Shaping a nanobody against methionine sulfoxide reductase MsrB

This site on peptide methionine sulfoxide reductase MsrB poses a problem of mixed chemistry. It is built mostly from loops, in which acidic and basic side chains lie alongside phenylalanine, alanine and proline, so a binder must cover nonpolar surface without stranding charges away from water. All structures and outcomes described here were computed, and none was measured.

The target sequence: MEKVVKSEAEWRAQLSPEEFSVLREAGTERPFTGEYVDTKTEGVYSCRACGAELFRSDTKFESHCGWPSFFEPSESEAVRLIEDRSHGMVRTEVRCARCDSHLGHVFHGEGYATPTDDRYCINSISLRLEPKV

The starting nanobody: QLQLVESGGGLVQAGGSLRLSCTASGSTHSMGWFRQGPGKEREFVASILLSRGRLYYADSVKGRFTISRDNAKNTLYLQMNSLKSEDTAVYYCAASEGKGGVVDYDHWGKGTRVTVSS

Folding the sequences together gives this model.
Amino acid sequence: MEKVVKSEAEWRAQLSPEEFSVLREAGTERPFTGEYVDTKTEGVYSCRACGAELFRSDTKFESHCGWPSFFEPSESEAVRLIEDRSHGMVRTEVRCARCDSHLGHVFHGEGYATPTDDRYCINSISLRLEPKV
Amino acid sequence: QLQLVESGGGLVQAGGSLRLSCTASGSTHSMGWFRQGPGKEREFVASILLSRGRLYYADSVKGRFTISRDNAKNTLYLQMNSLKSEDTAVYYCAASEGKGGVVDYDHWGKGTRVTVSS
């Protein structure tokens, strides 16, 4: 899939202020407020900004952390992982590999009963669910 | 109610092999094996995501264990080769009914004991 590169002005014209704040400025939505926190609909979660496939519902699991959680992306190349050392913490930021939009963070080794024990903790507003018909 | 019945556990010498079976009474989205060794927390061993046929293995068992499924018999298998004393555990079959495609292992068998002697 070819990269999507747009100016700040182009992104601001396309995205709502709330979407821009999260996807382009690395904001975080409040826990338990996002559309997809408790969603169980079968389908594909695409990047809100560029439409690239990011996660599938069959890797979504209940984390009780207040954001939609996935144990792996649709493909390893669908996301880009970046070390985040802000605020005295070491976290791994997750970005859309196609348009570089901020999605959230991934955490490892927390003891969840999933195949990878990775938790891709993703802002709902960064995603758009395409339901399976 | 979905029911899971494990079998195939037993006593085996280090380096030996066992095959575990788990028969499910109904439809599943994901099935897998977990284990709990003496004094340890339950840990993931292997699973199959039936919607796409995708297989997952814990690092500690890769290359030694093979998960497979017979859809006609609704039976999950775990072939365990090159067994080590560290593999001693009660092995549990777990399943997700997958309502909405969400992985939630909310159905568990009673377990089958595997003991690997040195």
């Amino acid at each position: 899939m070819e990269k999507v590169v747009k100016s700040e002005a182009e992104w601001r014209a396309q995205l709502s202020p709330e979407e821009f704040s999260v996807l382009r400025e690395a904001g975080t939505e409040r826990p338990f407020t996002g559309e997809y926190v408790d969603t169980k609909t079968e389908g594909v979660y695409s990047c809100r900004a560029c439409g690239a496939e990011l996660f599938r519902s069959d890797t979504k699991f209940e984390s009780h952390c207040g954001w939609p959680s996935f144990f792996e992306p649709s493909e390893s190349e669908a996301v880009r992982l970046i070390e985040d050392r802000s605020h005295g913490m070491v976290r791994t930021e997750v970005r859309c590999a196609r348009c570089d939009s901020h999605l959230g963070h991934v955490f490892h080794g927390e003891g969840y009963a999933t195949p990878t024990d990775d938790r891709y903790c993703i802002n709902s507003i960064s995603l758009r669910l395409e339901p399976k018909v | 109610q979905l029911q899971l019945v494990e079998s195939g556990g037993g006593l085996v010498q280090a380096g030996g092999s066992l095959r575990l079976s788990c028969t499910a009474s109904g439809s599943t989205h994901s099935m897998g094996w977990f284990r709990q060794g003496p004094g340890k927390e339950r840990e993931f061993v292997a699973s199959i995501l039936l919607s796409r046929g995708r297989l997952y293995y814990a690092d500690s068992v890769k290359g030694r264990f093979t998960i497979s499924r017979d859809n006609a018999k609704n039976t999950l298998y775990l072939q365990m080769n090159s067994l080590k004393s560290e593999d001693t555990a009660v092995y549990y079959c777990a399943a997700s009914e997958g309502k909405g495609g969400v992985v939630d292992y909310d159905h568990w068998g009673k377990g089958t004991r595997v003991t690997v002697s040195s």

Numbering is sequential along each chain and follows no antibody scheme. Each round made substitutions in the parent sequence, meaning the best binder up to that point.

Round 1 changed arginine 52 to lysine, glycine 100 to serine and valine 102 to tryptophan. Arg52 had formed a salt bridge with target Asp58 while lying against target Arg56, Gly100 had grazed the site, and Val102 had rested on target Lys40. Honestly, the mutant looked like a large step backward in predicted binding. It had no reliable pose and was dropped. A shorter cation or a bulky indole may have fitted poorly, but the causes could not be separated.

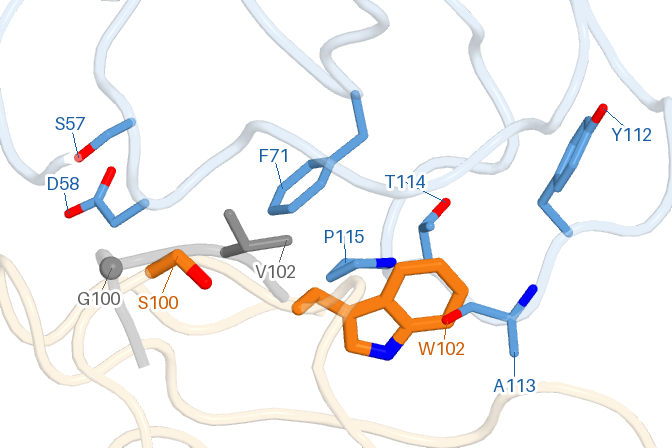
Valine 102 to tryptophan and glycine 100 to serine are overlaid on the earlier pose, old side chains gray and new ones orange, with target residues including Asp58 and Phe71 in blue. In every panel, a dashed line is a polar contact in that particular model; the text counts only contacts that most of the models share.

Round 2 changed histidine 29 to asparagine and lysine 99 to leucine. The old residues had only brushed target Asp58 and Lys40, respectively. Here the pair kept predicted binding steady, and the parent sequence stayed. Neither newcomer made a lasting contact, and binder Gly101 lost its backbone hydrogen bond to target Asp58 at no evident cost.

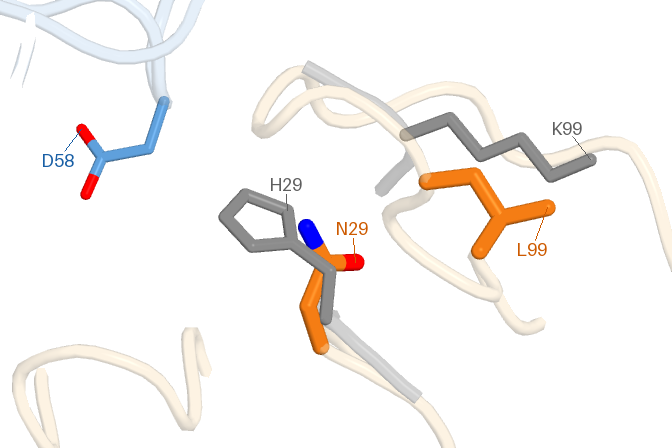
Lysine 99 to leucine and histidine 29 to asparagine appear with target Asp58.

Round 3 changed leucine 49 to phenylalanine, lysine 99 to serine and glycine 101 to glutamine. Leu49 and Gly101 had both met target Asp58, while Lys99 had skimmed target Lys40. What the variant did to predicted binding was reduce it sharply. No convincing complex emerged, perhaps because larger side chains crowded the approach to that aspartate.

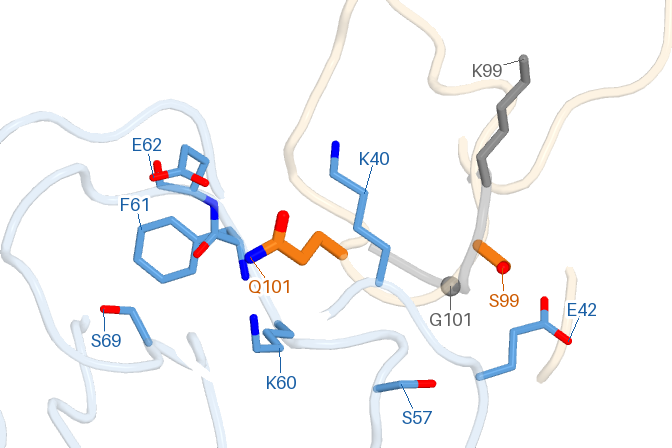
Glycine 101 to glutamine and lysine 99 to serine are overlaid on the earlier pose near target Lys40, Lys60 and Glu62.

Round 4 changed arginine 54 to tryptophan, replacing the salt-bridge partner of target Glu72. Next to the parent sequence, the variant was predicted to bind far worse. It could not be placed with confidence, suggesting that a neutral ring cannot stand in for the charge pair.

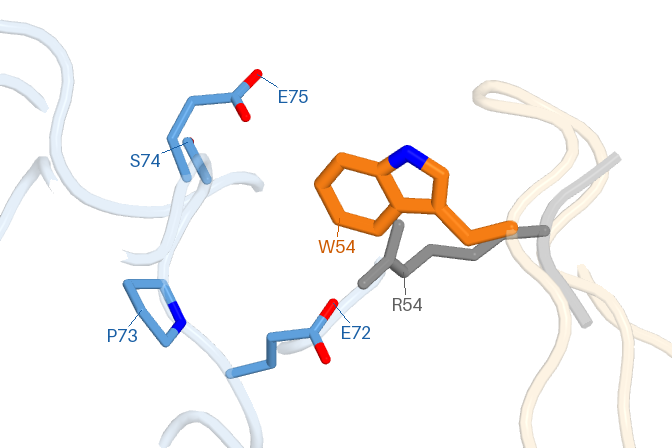
Arginine 54 to tryptophan appears with target Glu72 through Glu75.

Round 5 changed arginine 52 to glycine, arginine 54 to isoleucine and glycine 98 to aspartate. The arginines had paired with target Asp58 and Glu72, and Gly98 had no regular partner. With these substitutions made, the nanobody was expected to bind far worse. Its pose was uncertain, plausibly because both target carboxylates had lost their counter-charges.

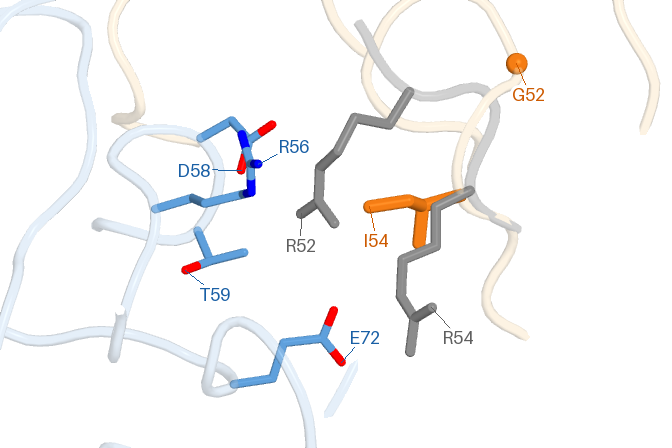
Arginine 52 to glycine and arginine 54 to isoleucine are overlaid on the earlier pose near target Arg56, Asp58 and Glu72.

Round 6 changed serine 47 to methionine and lysine 99 to serine. The originals had scarcely reached target Pro115 and Lys40, respectively. The pair was predicted to be beneficial for binding, and both entered the parent sequence. Met47 settled against target Pro115, Ser99 held no contact, and binder Leu49 eased away from target Asp58. Covering the nonpolar proline ring was the likelier source of the gain, although neither substitution was tried alone.

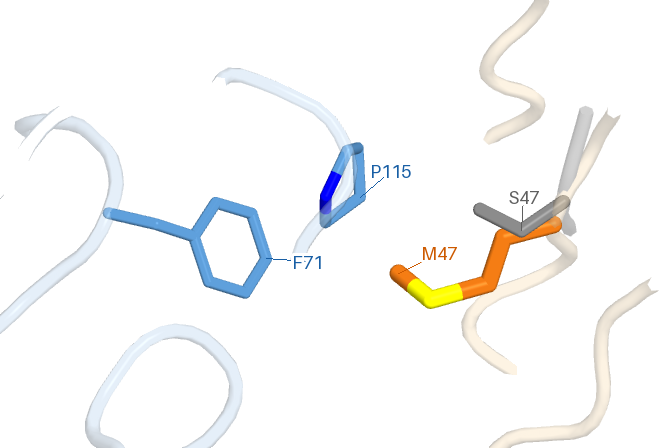
Serine 47 to methionine appears with target Phe71 and Pro115.

Round 7 changed valine 103 to isoleucine. Val103 had touched target Phe71 and shared a backbone hydrogen bond with target Lys60. Honestly, the mutant looked like a wash in the prediction, and it was not kept. Ile103 added packing against target Phe61 and a backbone bond to target Glu62, which binder Asp104 now also touched. These extra contacts did not explain the flat result.

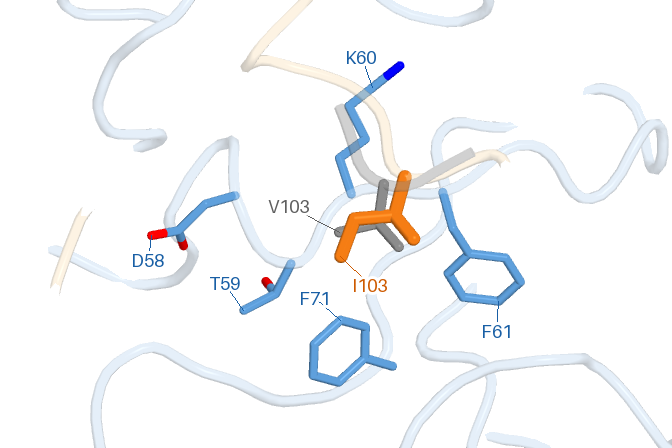
Valine 103 to isoleucine appears with target Lys60, Phe61 and Phe71.

Round 8 changed tyrosine 56 to threonine and glycine 100 to aspartate. Tyr56 had lain across target Phe71, Glu72 and Pro115, hydrogen bonding to the glutamate, while Gly100 had skirted target Lys40 and Glu42. Here the pair lowered predicted binding greatly, leaving no credible pose. Threonine was probably too short to replace the ring, though the added negative charge may also have hurt.

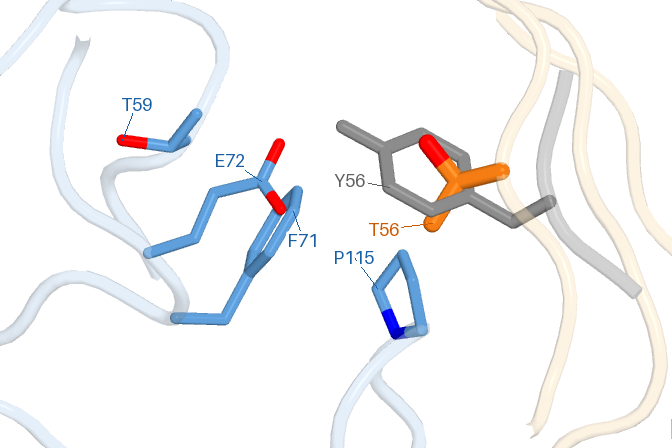
Tyrosine 56 to threonine appears with target Phe71, Glu72 and Pro115.

Round 9 changed histidine 29 to arginine, arginine 52 to aspartate and tyrosine 56 to isoleucine. His29 had grazed target Asp58, Arg52 had paired with it, and Tyr56 had covered the patch around target Phe71. What this did to computed binding was reduce it severely. No dependable arrangement was found. Acid facing acid and the missing aromatic ring were both reasonable suspects.

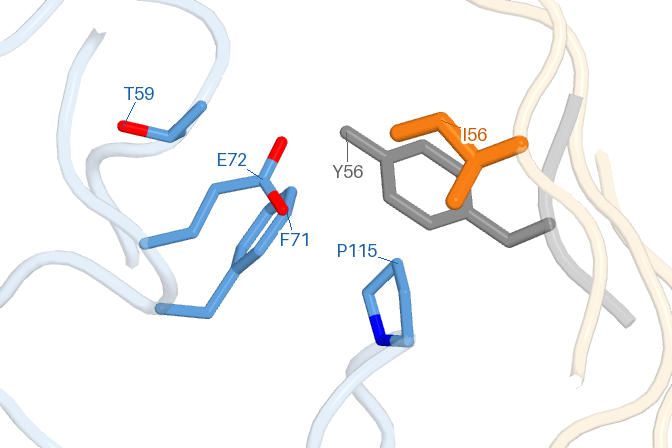
Tyrosine 56 to isoleucine appears with target Phe71, Glu72 and Pro115.

Round 10 changed leucine 49 to tryptophan. In this parent sequence, Leu49 had only lightly touched target Asp58, Thr59 and Phe71. Next to its parent, the variant was predicted to bind far worse and had no trustworthy pose. Together with the earlier phenylalanine variant, this suggested too little room for an aromatic ring.

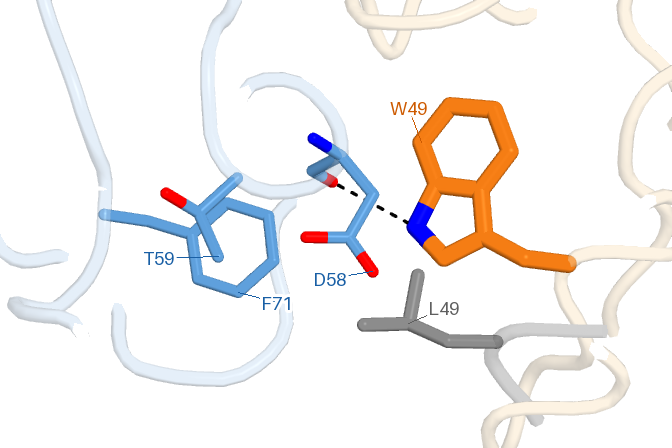
Leucine 49 to tryptophan appears with target Asp58, Thr59 and Phe71.

Round 11 changed glycine 101 to histidine, at a position whose backbone had bonded to that of target Asp58. With this substitution made, the nanobody was expected to bind about equally well, so glycine stayed. The pose shifted, and His101 lay against target Lys40, Lys60, Phe61 and Glu62. Binder Val102 moved from target Lys40 to Asp58, and binder Val103 lost its backbone bond to target Lys60. Gains and losses apparently cancelled.

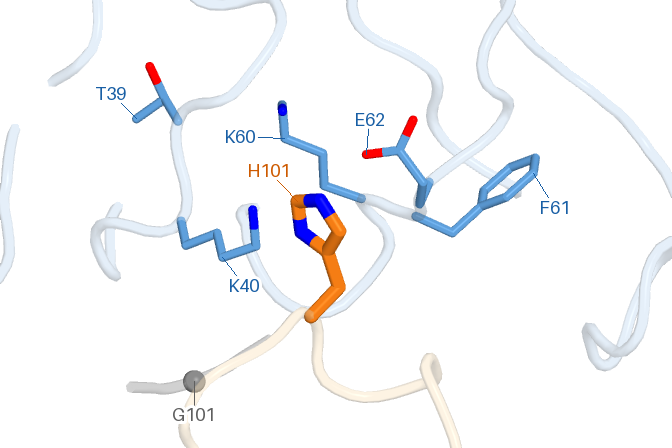
Glycine 101 to histidine appears with target Lys40, Lys60, Phe61 and Glu62, with the old binder overlaid on the new pose.

Round 12 changed arginine 54 to proline, again replacing the partner of target Glu72. The substitution was predicted to be highly detrimental to binding, and the complex was poorly defined. Proline may have distorted the loop, but the lost positive charge was what it shared with tryptophan and isoleucine here.

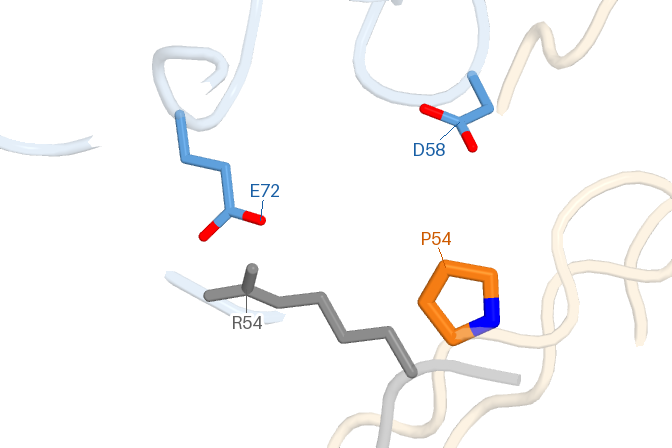
Arginine 54 to proline appears with target Asp58 and Glu72.

Round 13 changed arginine 52 to glutamate, glycine 100 to tryptophan and valine 102 to serine. Arg52 had bridged to target Asp58, Gly100 had brushed target Lys40 and Glu42, and Val102 had leaned on that lysine. Honestly, the mutant looked like a long step backward in modelled binding. It found no clear pose, and charge reversal, added bulk or lost packing could each have contributed.

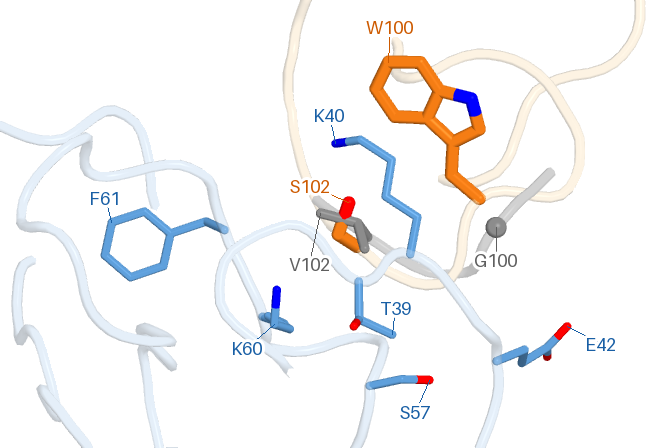
Valine 102 to serine and glycine 100 to tryptophan appear with target Lys40, Glu42 and Phe61.

Round 14 changed methionine 47 to serine, glycine 101 to serine and valine 102 to phenylalanine. The old residues had engaged target Pro115, Asp58 and Lys40, respectively. Here the substitutions lowered predicted binding and were discarded. Phe102 reached target Lys40, Lys60 and Glu62, but Ser47 hardly met the proline, and Ser101 traded the backbone bond for contact with target Ser57. The result fitted a useful role for methionine without isolating it.

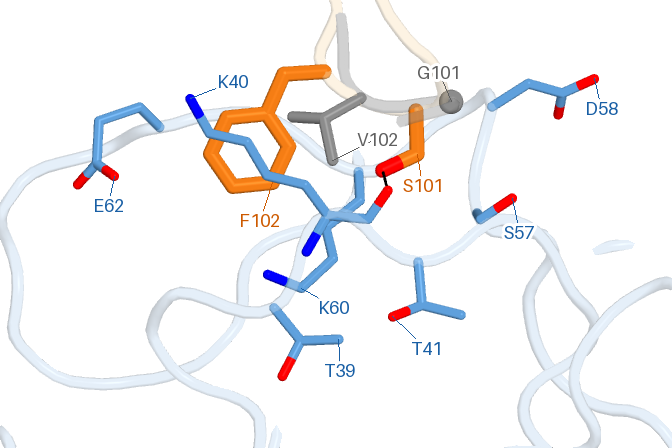
Valine 102 to phenylalanine and glycine 101 to serine appear with target Lys40, Ser57, Lys60 and Glu62.

Round 15 changed aspartate 104 to asparagine, at a position with no persistent target contact. What the variant did to predicted binding was improve it, and it became the parent sequence. Asn104 nestled against target Phe61 and Glu62 and hydrogen bonded to the glutamate's backbone. The amide probably helped by removing repulsion between carboxylates and supplying a hydrogen-bond donor.

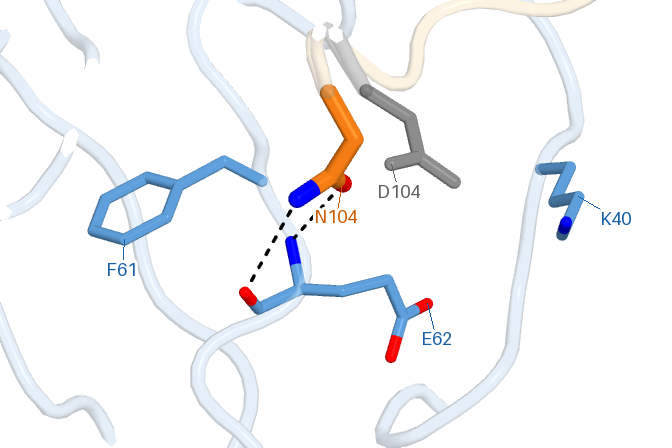
Aspartate 104 to asparagine appears with target Lys40, Phe61 and Glu62.

Round 16 changed serine 30 to leucine, valine 102 to leucine and valine 103 to leucine. Ser30 had lacked a stable partner, Val102 had touched target Lys40 and Phe61, and Val103 had met target Asp58, Phe71 and the Lys60 backbone. Next to the parent sequence, the variant was predicted to bind far better, and it was kept. Leu30 covered target Phe71, Thr114 and Pro115, Leu102 extended to target Lys60, and Leu103 rested on target Phe61 with backbone bonds to Lys60 and Glu62. The backbone of binder Gly100 gained a bond to target Glu42, although binder Asn104 let go of target Glu62 and binder Tyr105 left target Ala113. Greater nonpolar burial probably outweighed these losses, but no single leucine could be credited.

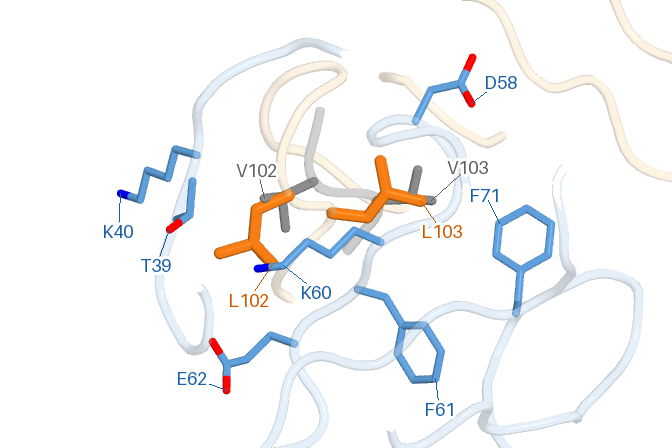
Valine 102 to leucine and valine 103 to leucine appear with target Lys40, Lys60, Phe61 and Glu62.

That variant was the best overall, with predicted binding far better than at the start and a confidently modelled interface. It carried the new residues Leu30, Met47, Ser99, Leu102, Leu103 and Asn104.

The final nanobody: QLQLVESGGGLVQAGGSLRLSCTASGSTHLMGWFRQGPGKEREFVAMILLSRGRLYYADSVKGRFTISRDNAKNTLYLQMNSLKSEDTAVYYCAASEGSGGLLNYDHWGKGTRVTVSS

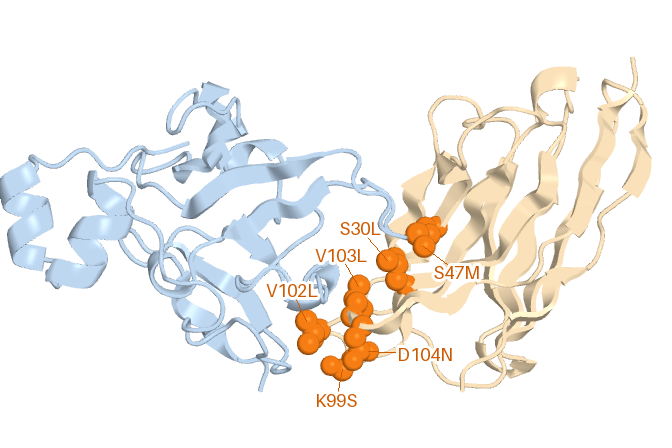
The whole final complex shows the target in pale blue and the binder in pale orange, with side chains that differ from the start as orange spheres.

The predictions favored a binder with arginines at 52 and 54 to pair with target Asp58 and Glu72, the evidence being cleanest at 54, and tyrosine at 56 to span target Phe71, Glu72 and Pro115. They favored nonpolar cover for target Ala113 through Pro115, supplied by binder Leu30 and Met47 alongside Phe34 and Phe44. Along target Lys60 through Glu62, they favored backbone pairing, leucines at binder positions 102 and 103, and a neutral amide at 104. They argued against replacing either arginine, shrinking binder Tyr56 or putting an aromatic ring at 49. Binder Gly100 also seemed safest left alone, although it was only ever replaced together with other residues.